# Minibinder variants against ribosomal protein uL22

The target is the bacterial large ribosomal subunit protein uL22.

Target sequence: MEAKAVAKNIRISPRKARLVVDMIRGKGLEEARAILKFTPHRGSAPIAKVLNSAAANAINNLDLLEDSLFVKAAYVDEGMVFKRVLPRARGRADIIRKKTSHITIIVGEKNGK

Starting binder sequence: SIEEEKEEVKFISEILERLIKQIKKTKKEGEEHATKIYMRVFRLFLKALLKYEKLPEMPEFLEKFIKENKEVIEEILQ

The predicted pose of the binder on its target:
Amino acid sequence: MEAKAVAKNIRISPRKARLVVDMIRGKGLEEARAILKFTPHRGSAPIAKVLNSAAANAINNLDLLEDSLFVKAAYVDEGMVFKRVLPRARGRADIIRKKTSHITIIVGEKNGK
Amino acid sequence: SIEEEKEEVKFISEILERLIKQIKKTKKEGEEHATKIYMRVFRLFLKALLKYEKLPEMPEFLEKFIKENKEVIEEILQ
Repeated sequence: MEAKAVAKNIRISPRKARLVVDMIRGKGLEEARAILKFTPHRGSAPIAKVLNSAAANAINNLDLLEDSLFVKAAYVDEGMVFKRVLPRARGRADIIRKKTSHITIIVGEKNGK
Repeated sequence: SIEEEKEEVKFISEILERLIKQIKKTKKEGEEHATKIYMRVFRLFLKALLKYEKLPEMPEFLEKFIKENKEVIEEILQ
């Protein structure tokens, strides 16, 4: 049995998101939450929210125990790219690309085959 | 690219520094369970950082990082 949560267009680049998501894959909830706690990025809180939503779905809908849960699957898809104009002196302007990511987290039982 | 890998190194390095600070704090407070988890997470990010060992500045960076945090890192890796 497994439970899923998805968040779209989180303000973290796919490369950075994959570093974090690859680390939480296969981990228990406590370790996965610690990994996200120490990630110094504006996107880490929304990723932690996705993890907690998947866990809540497993607990509330499937009656699973929290300490039996682990990250069964986790992956990143490329989201929307925002272009921002940064005004500079003397009429100059820079264009900044702000990448986003779609985060999917699936939690399952450690002994649930 | 090399520039993207340098950004990833910087990102992971900041995580490692935050973990060292938190490990020192939880050890001082006697929080044994939290300390064990944070040390395990530290080892995961350090292992990830070692994947970038081929970058030209990585030998000097690693030497400096380890030297600056030698006592804590030696304890974590035991």

All structures and outcomes here are computed predictions, not experimental measurements.

1. Binder Gln22, on helix 1, rests against target Phe38. Does Gln22Glu gain or lose affinity compared with the starting sequence? Prediction: It gains affinity and becomes the parent sequence. Glu22 keeps that contact and adds a salt bridge to target Lys37, which may outweigh the loss of binder Arg18's hydrogen bond to that residue's backbone.

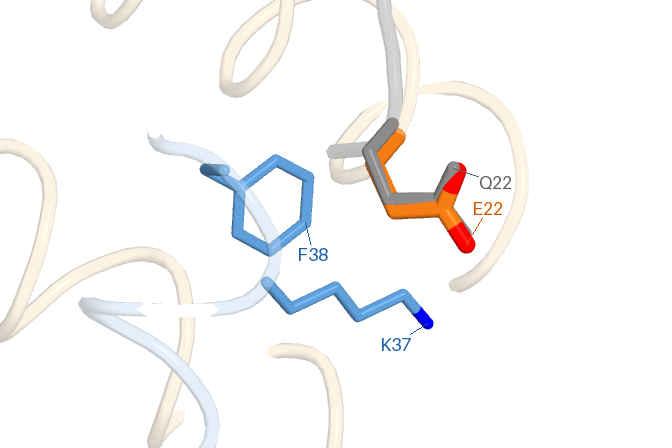
Gln22Glu beside target Lys37 and Phe38, with the old side chain gray, the new one orange and target residues blue. Dashes in these pictures mark polar contacts in a single prediction; a bond that most other predictions lack is treated as absent in the text.

2. Binder His33, on helix 2, touches and hydrogen-bonds to target Glu30. Is the His33Glu mutant a stronger binder? Prediction: No, it is weaker. Glu33 finds no steady partner, probably because the two carboxylates repel.

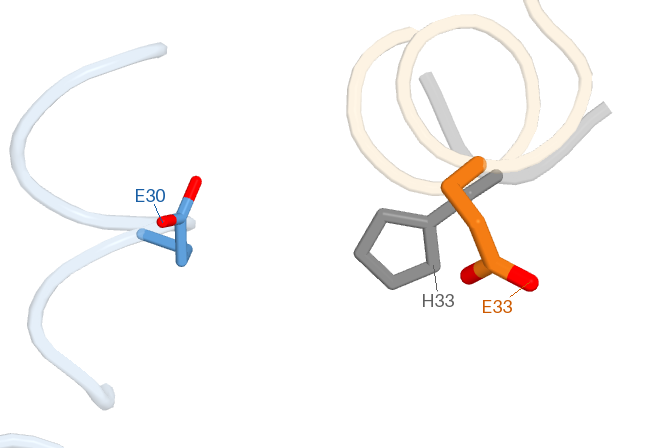
His33Glu with target Glu30.

3. Binder Ile15, on helix 1, nestles against the target loop at Phe38, Thr39 and Pro40. Does Ile15Lys affect binding? Prediction: It seems to, as binding weakens sharply. No reliable bound arrangement emerges, which suggests that this largely nonpolar patch tolerates a buried charge poorly.

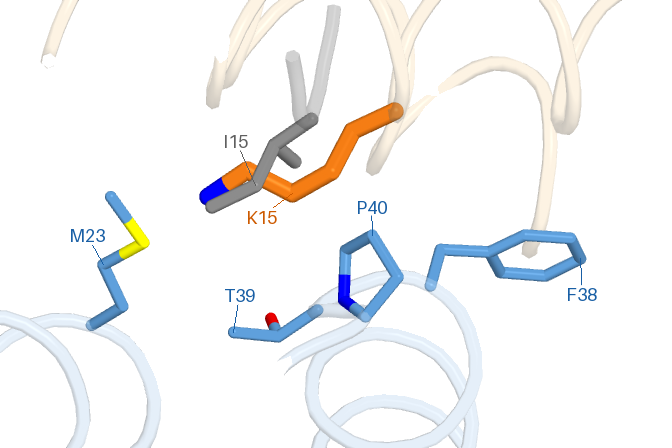
Ile15Lys with target Met23, Phe38, Thr39 and Pro40.

4. Binder Phe45, on helix 2, contacts target Met23 and Ile35. What is the verdict on Phe45Trp? Prediction: Highly beneficial, and the replacement joins Gln22Glu in the parent sequence. Trp45 has the same partners, so its larger ring probably fills this hydrophobic site more completely.

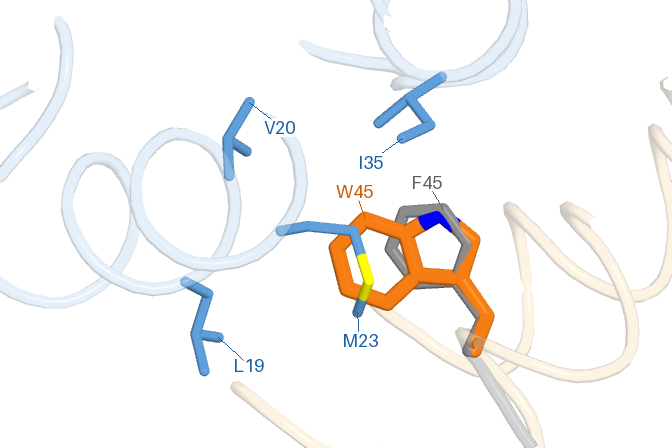
Phe45Trp with target Leu19, Val20, Met23 and Ile35.

5. Binder Glu4, early in helix 1, lies against target Arg15 and forms a salt bridge with it. How would Glu4Asp change engagement with the target? Prediction: It leaves engagement about the same, and Glu4 stays. The shorter Asp4 still touches the arginine but loses the bridge, which apparently contributes little.

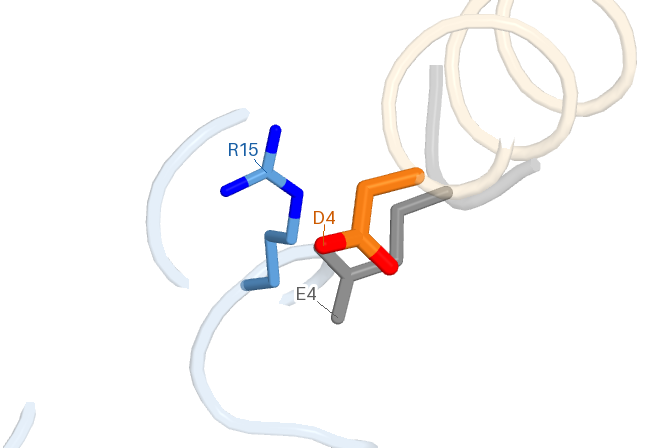
Glu4Asp with target Arg15.

6. Binder Leu44, on helix 2, touches target Met23 and Lys27. Does Leu44Asp gain or lose affinity compared with the parent sequence? Prediction: Neither, so Leu44 stays. Asp44 still meets target Met23 and forms a salt bridge with Lys27, a gain perhaps offset by repulsion from target Glu31. Binder Glu22 also loses its bridge.

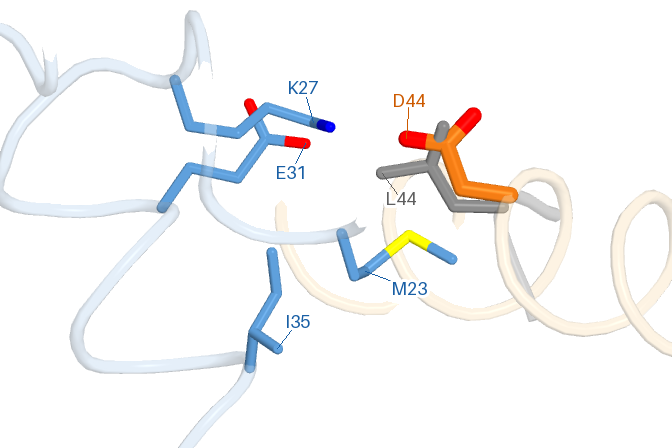
Leu44Asp with target Met23, Lys27, Glu31 and Ile35.

7. Binder Val41, on helix 2, sits against target Ile35. Is the Val41Tyr mutant a stronger binder? Prediction: No, it is much weaker. Tyr41 reaches target Ala34, Ile35 and Phe38 and hydrogen-bonds to Glu31, but helix 1 contacts rearrange, with binder Ile15 leaving target Phe38. The ring may be too bulky for the helices to seat well.

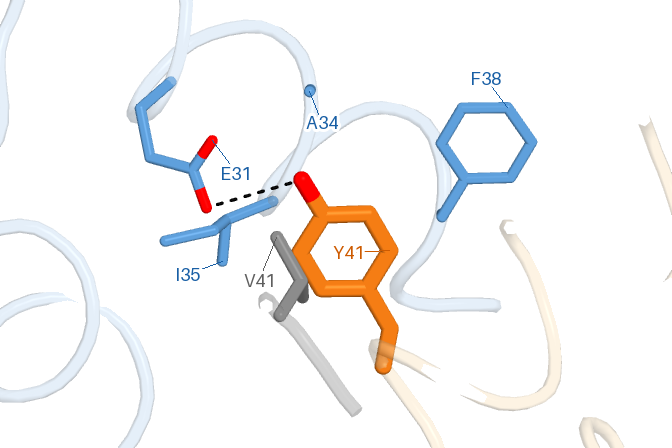
Val41Tyr with target Glu31, Ala34, Ile35 and Phe38.

8. Leu44Tyr replaces the binder leucine lying against target Met23 and Lys27. Does it affect binding? Prediction: It doesn't appear to, and the parent sequence stands. Tyr44 keeps both partners and hydrogen-bonds to target Glu31, while binder Glu14 leaves target Pro40 and binder Glu22 loses its bridge. This position seems to accept varied chemistry.

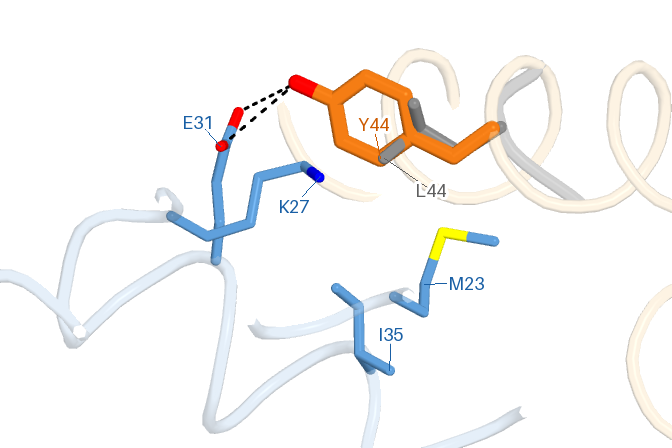
Leu44Tyr with target Met23, Lys27, Glu31 and Ile35.

9. Binder Tyr38, on helix 2, contacts target Ala34 and Phe38 and hydrogen-bonds to target Lys37. What is the verdict on Tyr38Phe? Prediction: Strongly detrimental. Without its hydroxyl, the ring retains only target Phe38 as a partner. The hydroxyl probably both supplies a polar bond and positions the ring.

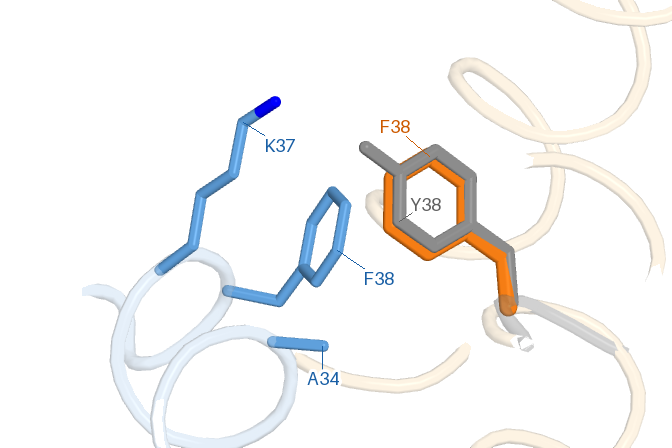
Binder Tyr38Phe with target Ala34, Lys37 and Phe38.

10. Val41Phe puts a ring where the binder's valine meets target Ile35. How would it change engagement? Prediction: It weakens engagement greatly. Phe41 touches target Ala34, Ile35 and Phe38, but binder Ile15 and Leu19 both lose hold of target Phe38. As with tyrosine, crowding is the likely cause.

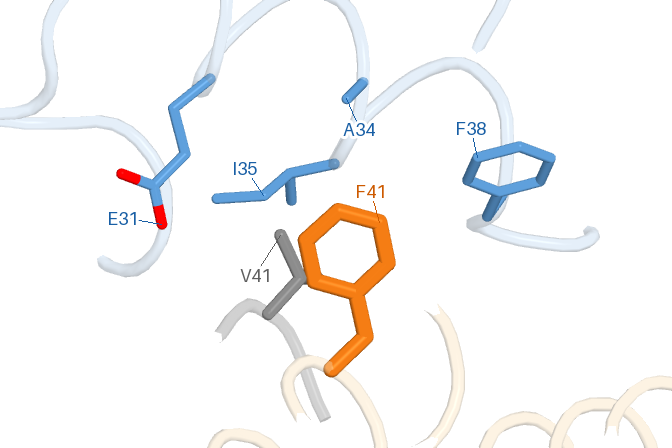
Val41Phe with target Glu31, Ala34, Ile35 and Phe38.

11. Val41Ser makes the same binder neighbor of target Ile35 small and polar. Does this mutant gain or lose affinity? Prediction: It loses affinity. The binder shifts, and Ser41 gives up target Ile35 to touch target Phe38 and hydrogen-bond to its backbone. That bond seems a poor substitute for valine's compact hydrophobic fit.

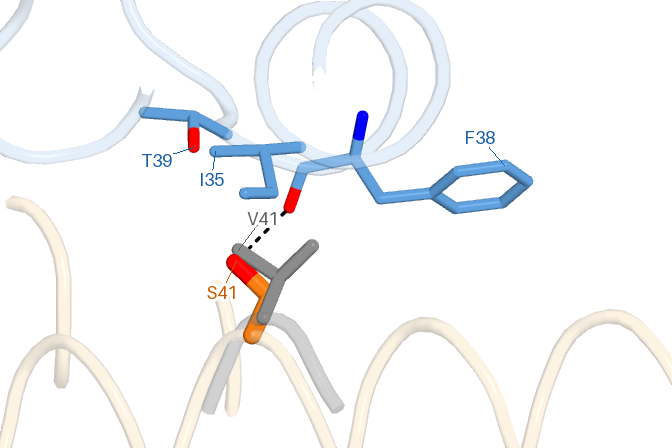
Val41Ser with target Ile35, Phe38 and Thr39, the old binder superimposed on the new pose.

12. Binder Ser1, in the terminal loop, only grazes target Arg15. Is the Ser1Arg mutant a stronger binder? Prediction: No, it binds about as well, and Ser1 stays. Although the binder shifts, Arg1 makes no lasting contact, so this position probably lies outside the working interface.

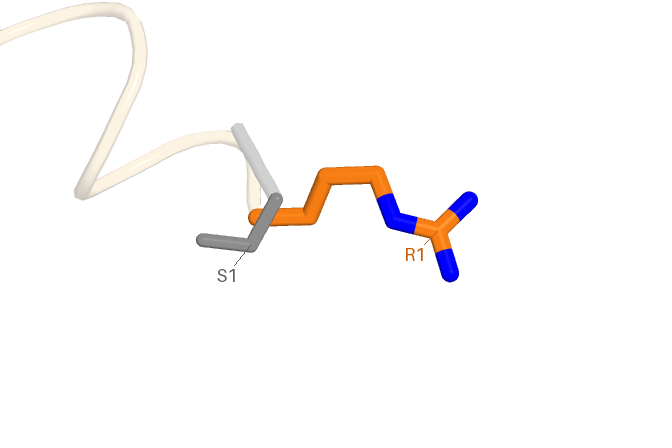
Ser1Arg, with the old binder overlaid on the new pose and no target residue near enough to draw.

13. Ile15Tyr enlarges the binder side chain facing target Phe38, Thr39 and Pro40. Does it affect binding? Prediction: It seems to, as binding weakens. Tyr15 keeps those partners and reaches target Ile35, hydrogen-bonding to its backbone. However, binder Trp45 loses that isoleucine and binder Glu22 loses its bridge, suggesting that the ring intrudes on its neighbors.

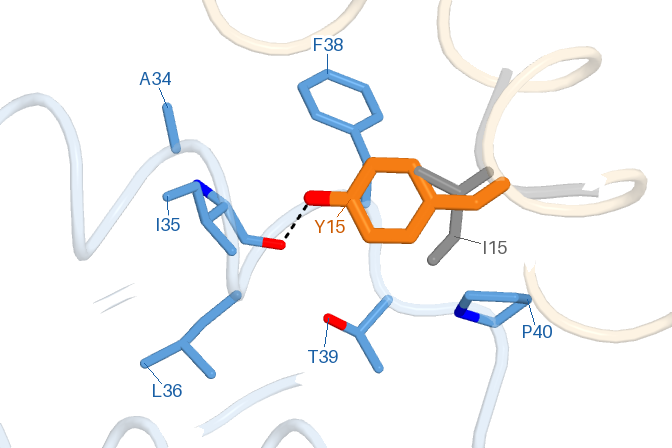
Ile15Tyr with target Ile35, Phe38, Thr39, Pro40 and nearby residues.

14. Binder Leu19, on helix 1, leans on target Phe38. What is the verdict on Leu19Glu? Prediction: Highly detrimental. The binder moves, leaving Glu19 merely brushing target Phe38, Thr39 and Pro40, and binder Phe11, Glu14 and Ile15 lose contacts along that stretch. A carboxylate is probably costly to bury against this surface.

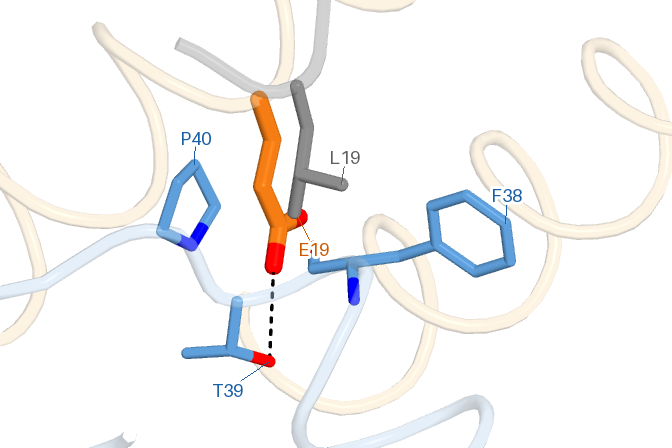
Binder Leu19Glu with target Phe38, Thr39 and Pro40, the old binder superimposed on the new pose.

15. Binder Arg18, on helix 1, lies across target Phe38 and Pro40. How would Arg18Val change engagement? Prediction: It leaves engagement essentially unchanged, and Arg18 stays. Val18 keeps both partners while other helix 1 contacts reshuffle, so the positive charge appears dispensable.

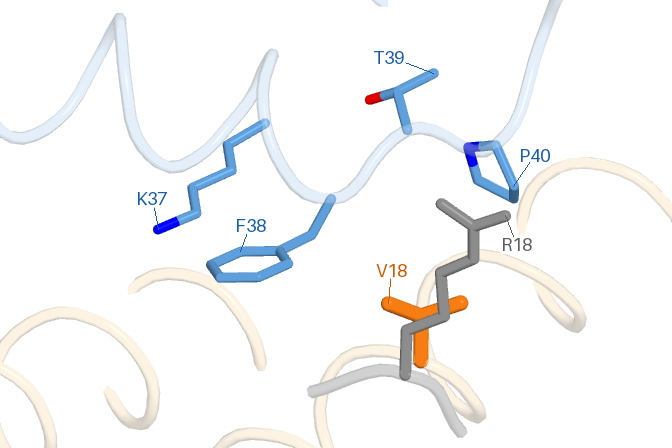
Arg18Val with target Lys37, Phe38, Thr39 and Pro40.

16. Arg18Leu replaces that same binder arginine over target Phe38 and Pro40. Does this mutant gain or lose affinity? Prediction: Neither; affinity is conserved and the parent sequence stands. Leu18 touches only target Phe38, and binder Glu22 loses its bridge. New contacts from binder Phe11 and Ile12 to target Lys16 and Leu19, respectively, may compensate.

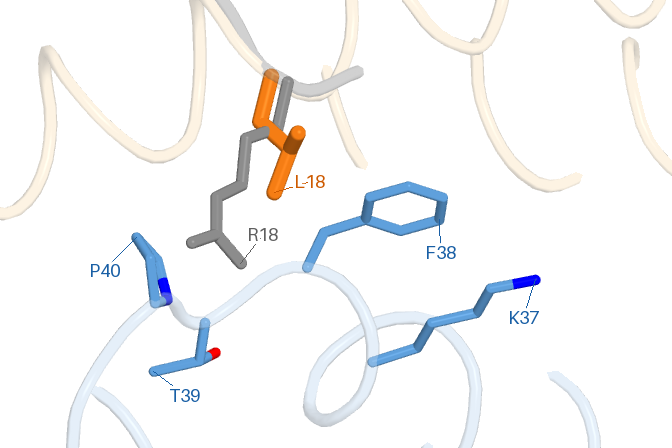
Arg18Leu with target Lys37, Phe38, Thr39 and Pro40.

17. Binder Glu8, on helix 1, contacts target Arg15 and Leu19, forming a salt bridge with the arginine. Is the Glu8Asp mutant a stronger binder? Prediction: Yes, stronger, and it becomes the parent sequence. Asp8 preserves these interactions, while binder Phe11 trades target Thr39 for Lys16, and binder Arg18 and Leu19 make new contacts with target Pro40. The shorter acid may seat helix 1 better, but Ser1Arg gives a similar rearrangement without benefit, so the contacts do not fully explain the gain.

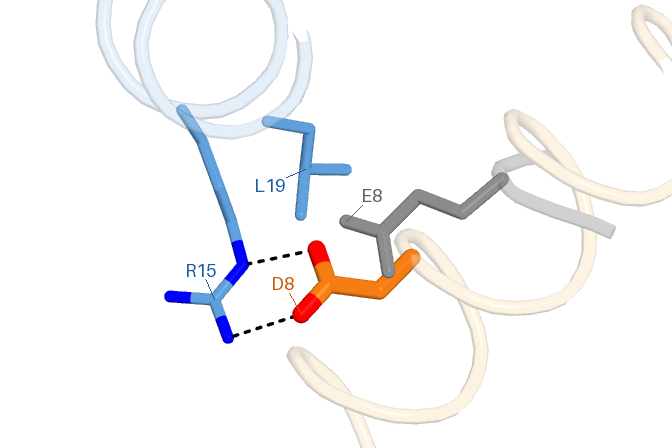
Glu8Asp with target Arg15 and Leu19.

The best design overall, Glu8Asp/Gln22Glu/Phe45Trp, is predicted to bind far better than the start and has a confidently modelled interface.

Final binder sequence: SIEEEKEDVKFISEILERLIKEIKKTKKEGEEHATKIYMRVFRLWLKALLKYEKLPEMPEFLEKFIKENKEVIEEILQ

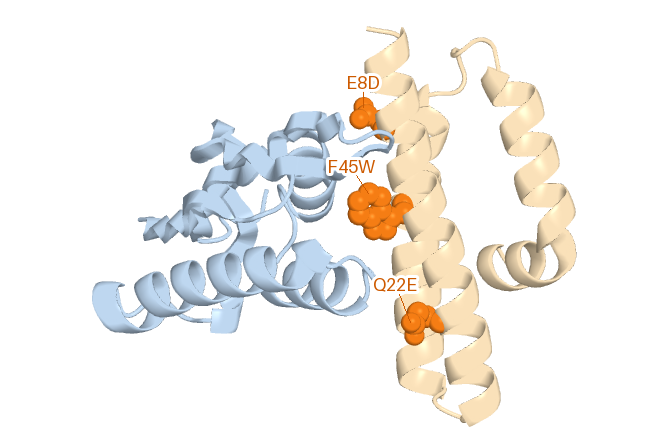
The final complex, with the target pale blue, the binder pale orange and the side chains of Glu8Asp/Gln22Glu/Phe45Trp as orange spheres.

Against this target, the predictions favor a closely fitted hydrophobic center flanked by acids. In the final model, binder Trp45 covers target Leu19, Val20 and Met23 and hydrogen-bonds to Thr39, while binder Phe11, never varied, shares that surface. Near target Phe38 and the following loop, the favored binder residues are aliphatic Ile15 and Leu19, compact Val41, and Tyr38 with its hydroxyl. Toward the edges, they are Asp8 facing target Arg15, and Glu22, although its bridge to target Lys37 is absent from the final model.

Binder positions 1, 4, 18 and 44 tolerate the replacements tried. The predictions disfavor lysine at binder position 15, glutamate at 19 or 33, aromatic rings at 15 or 41, and serine at 41. In the center, a good fit appears to matter more than added contacts.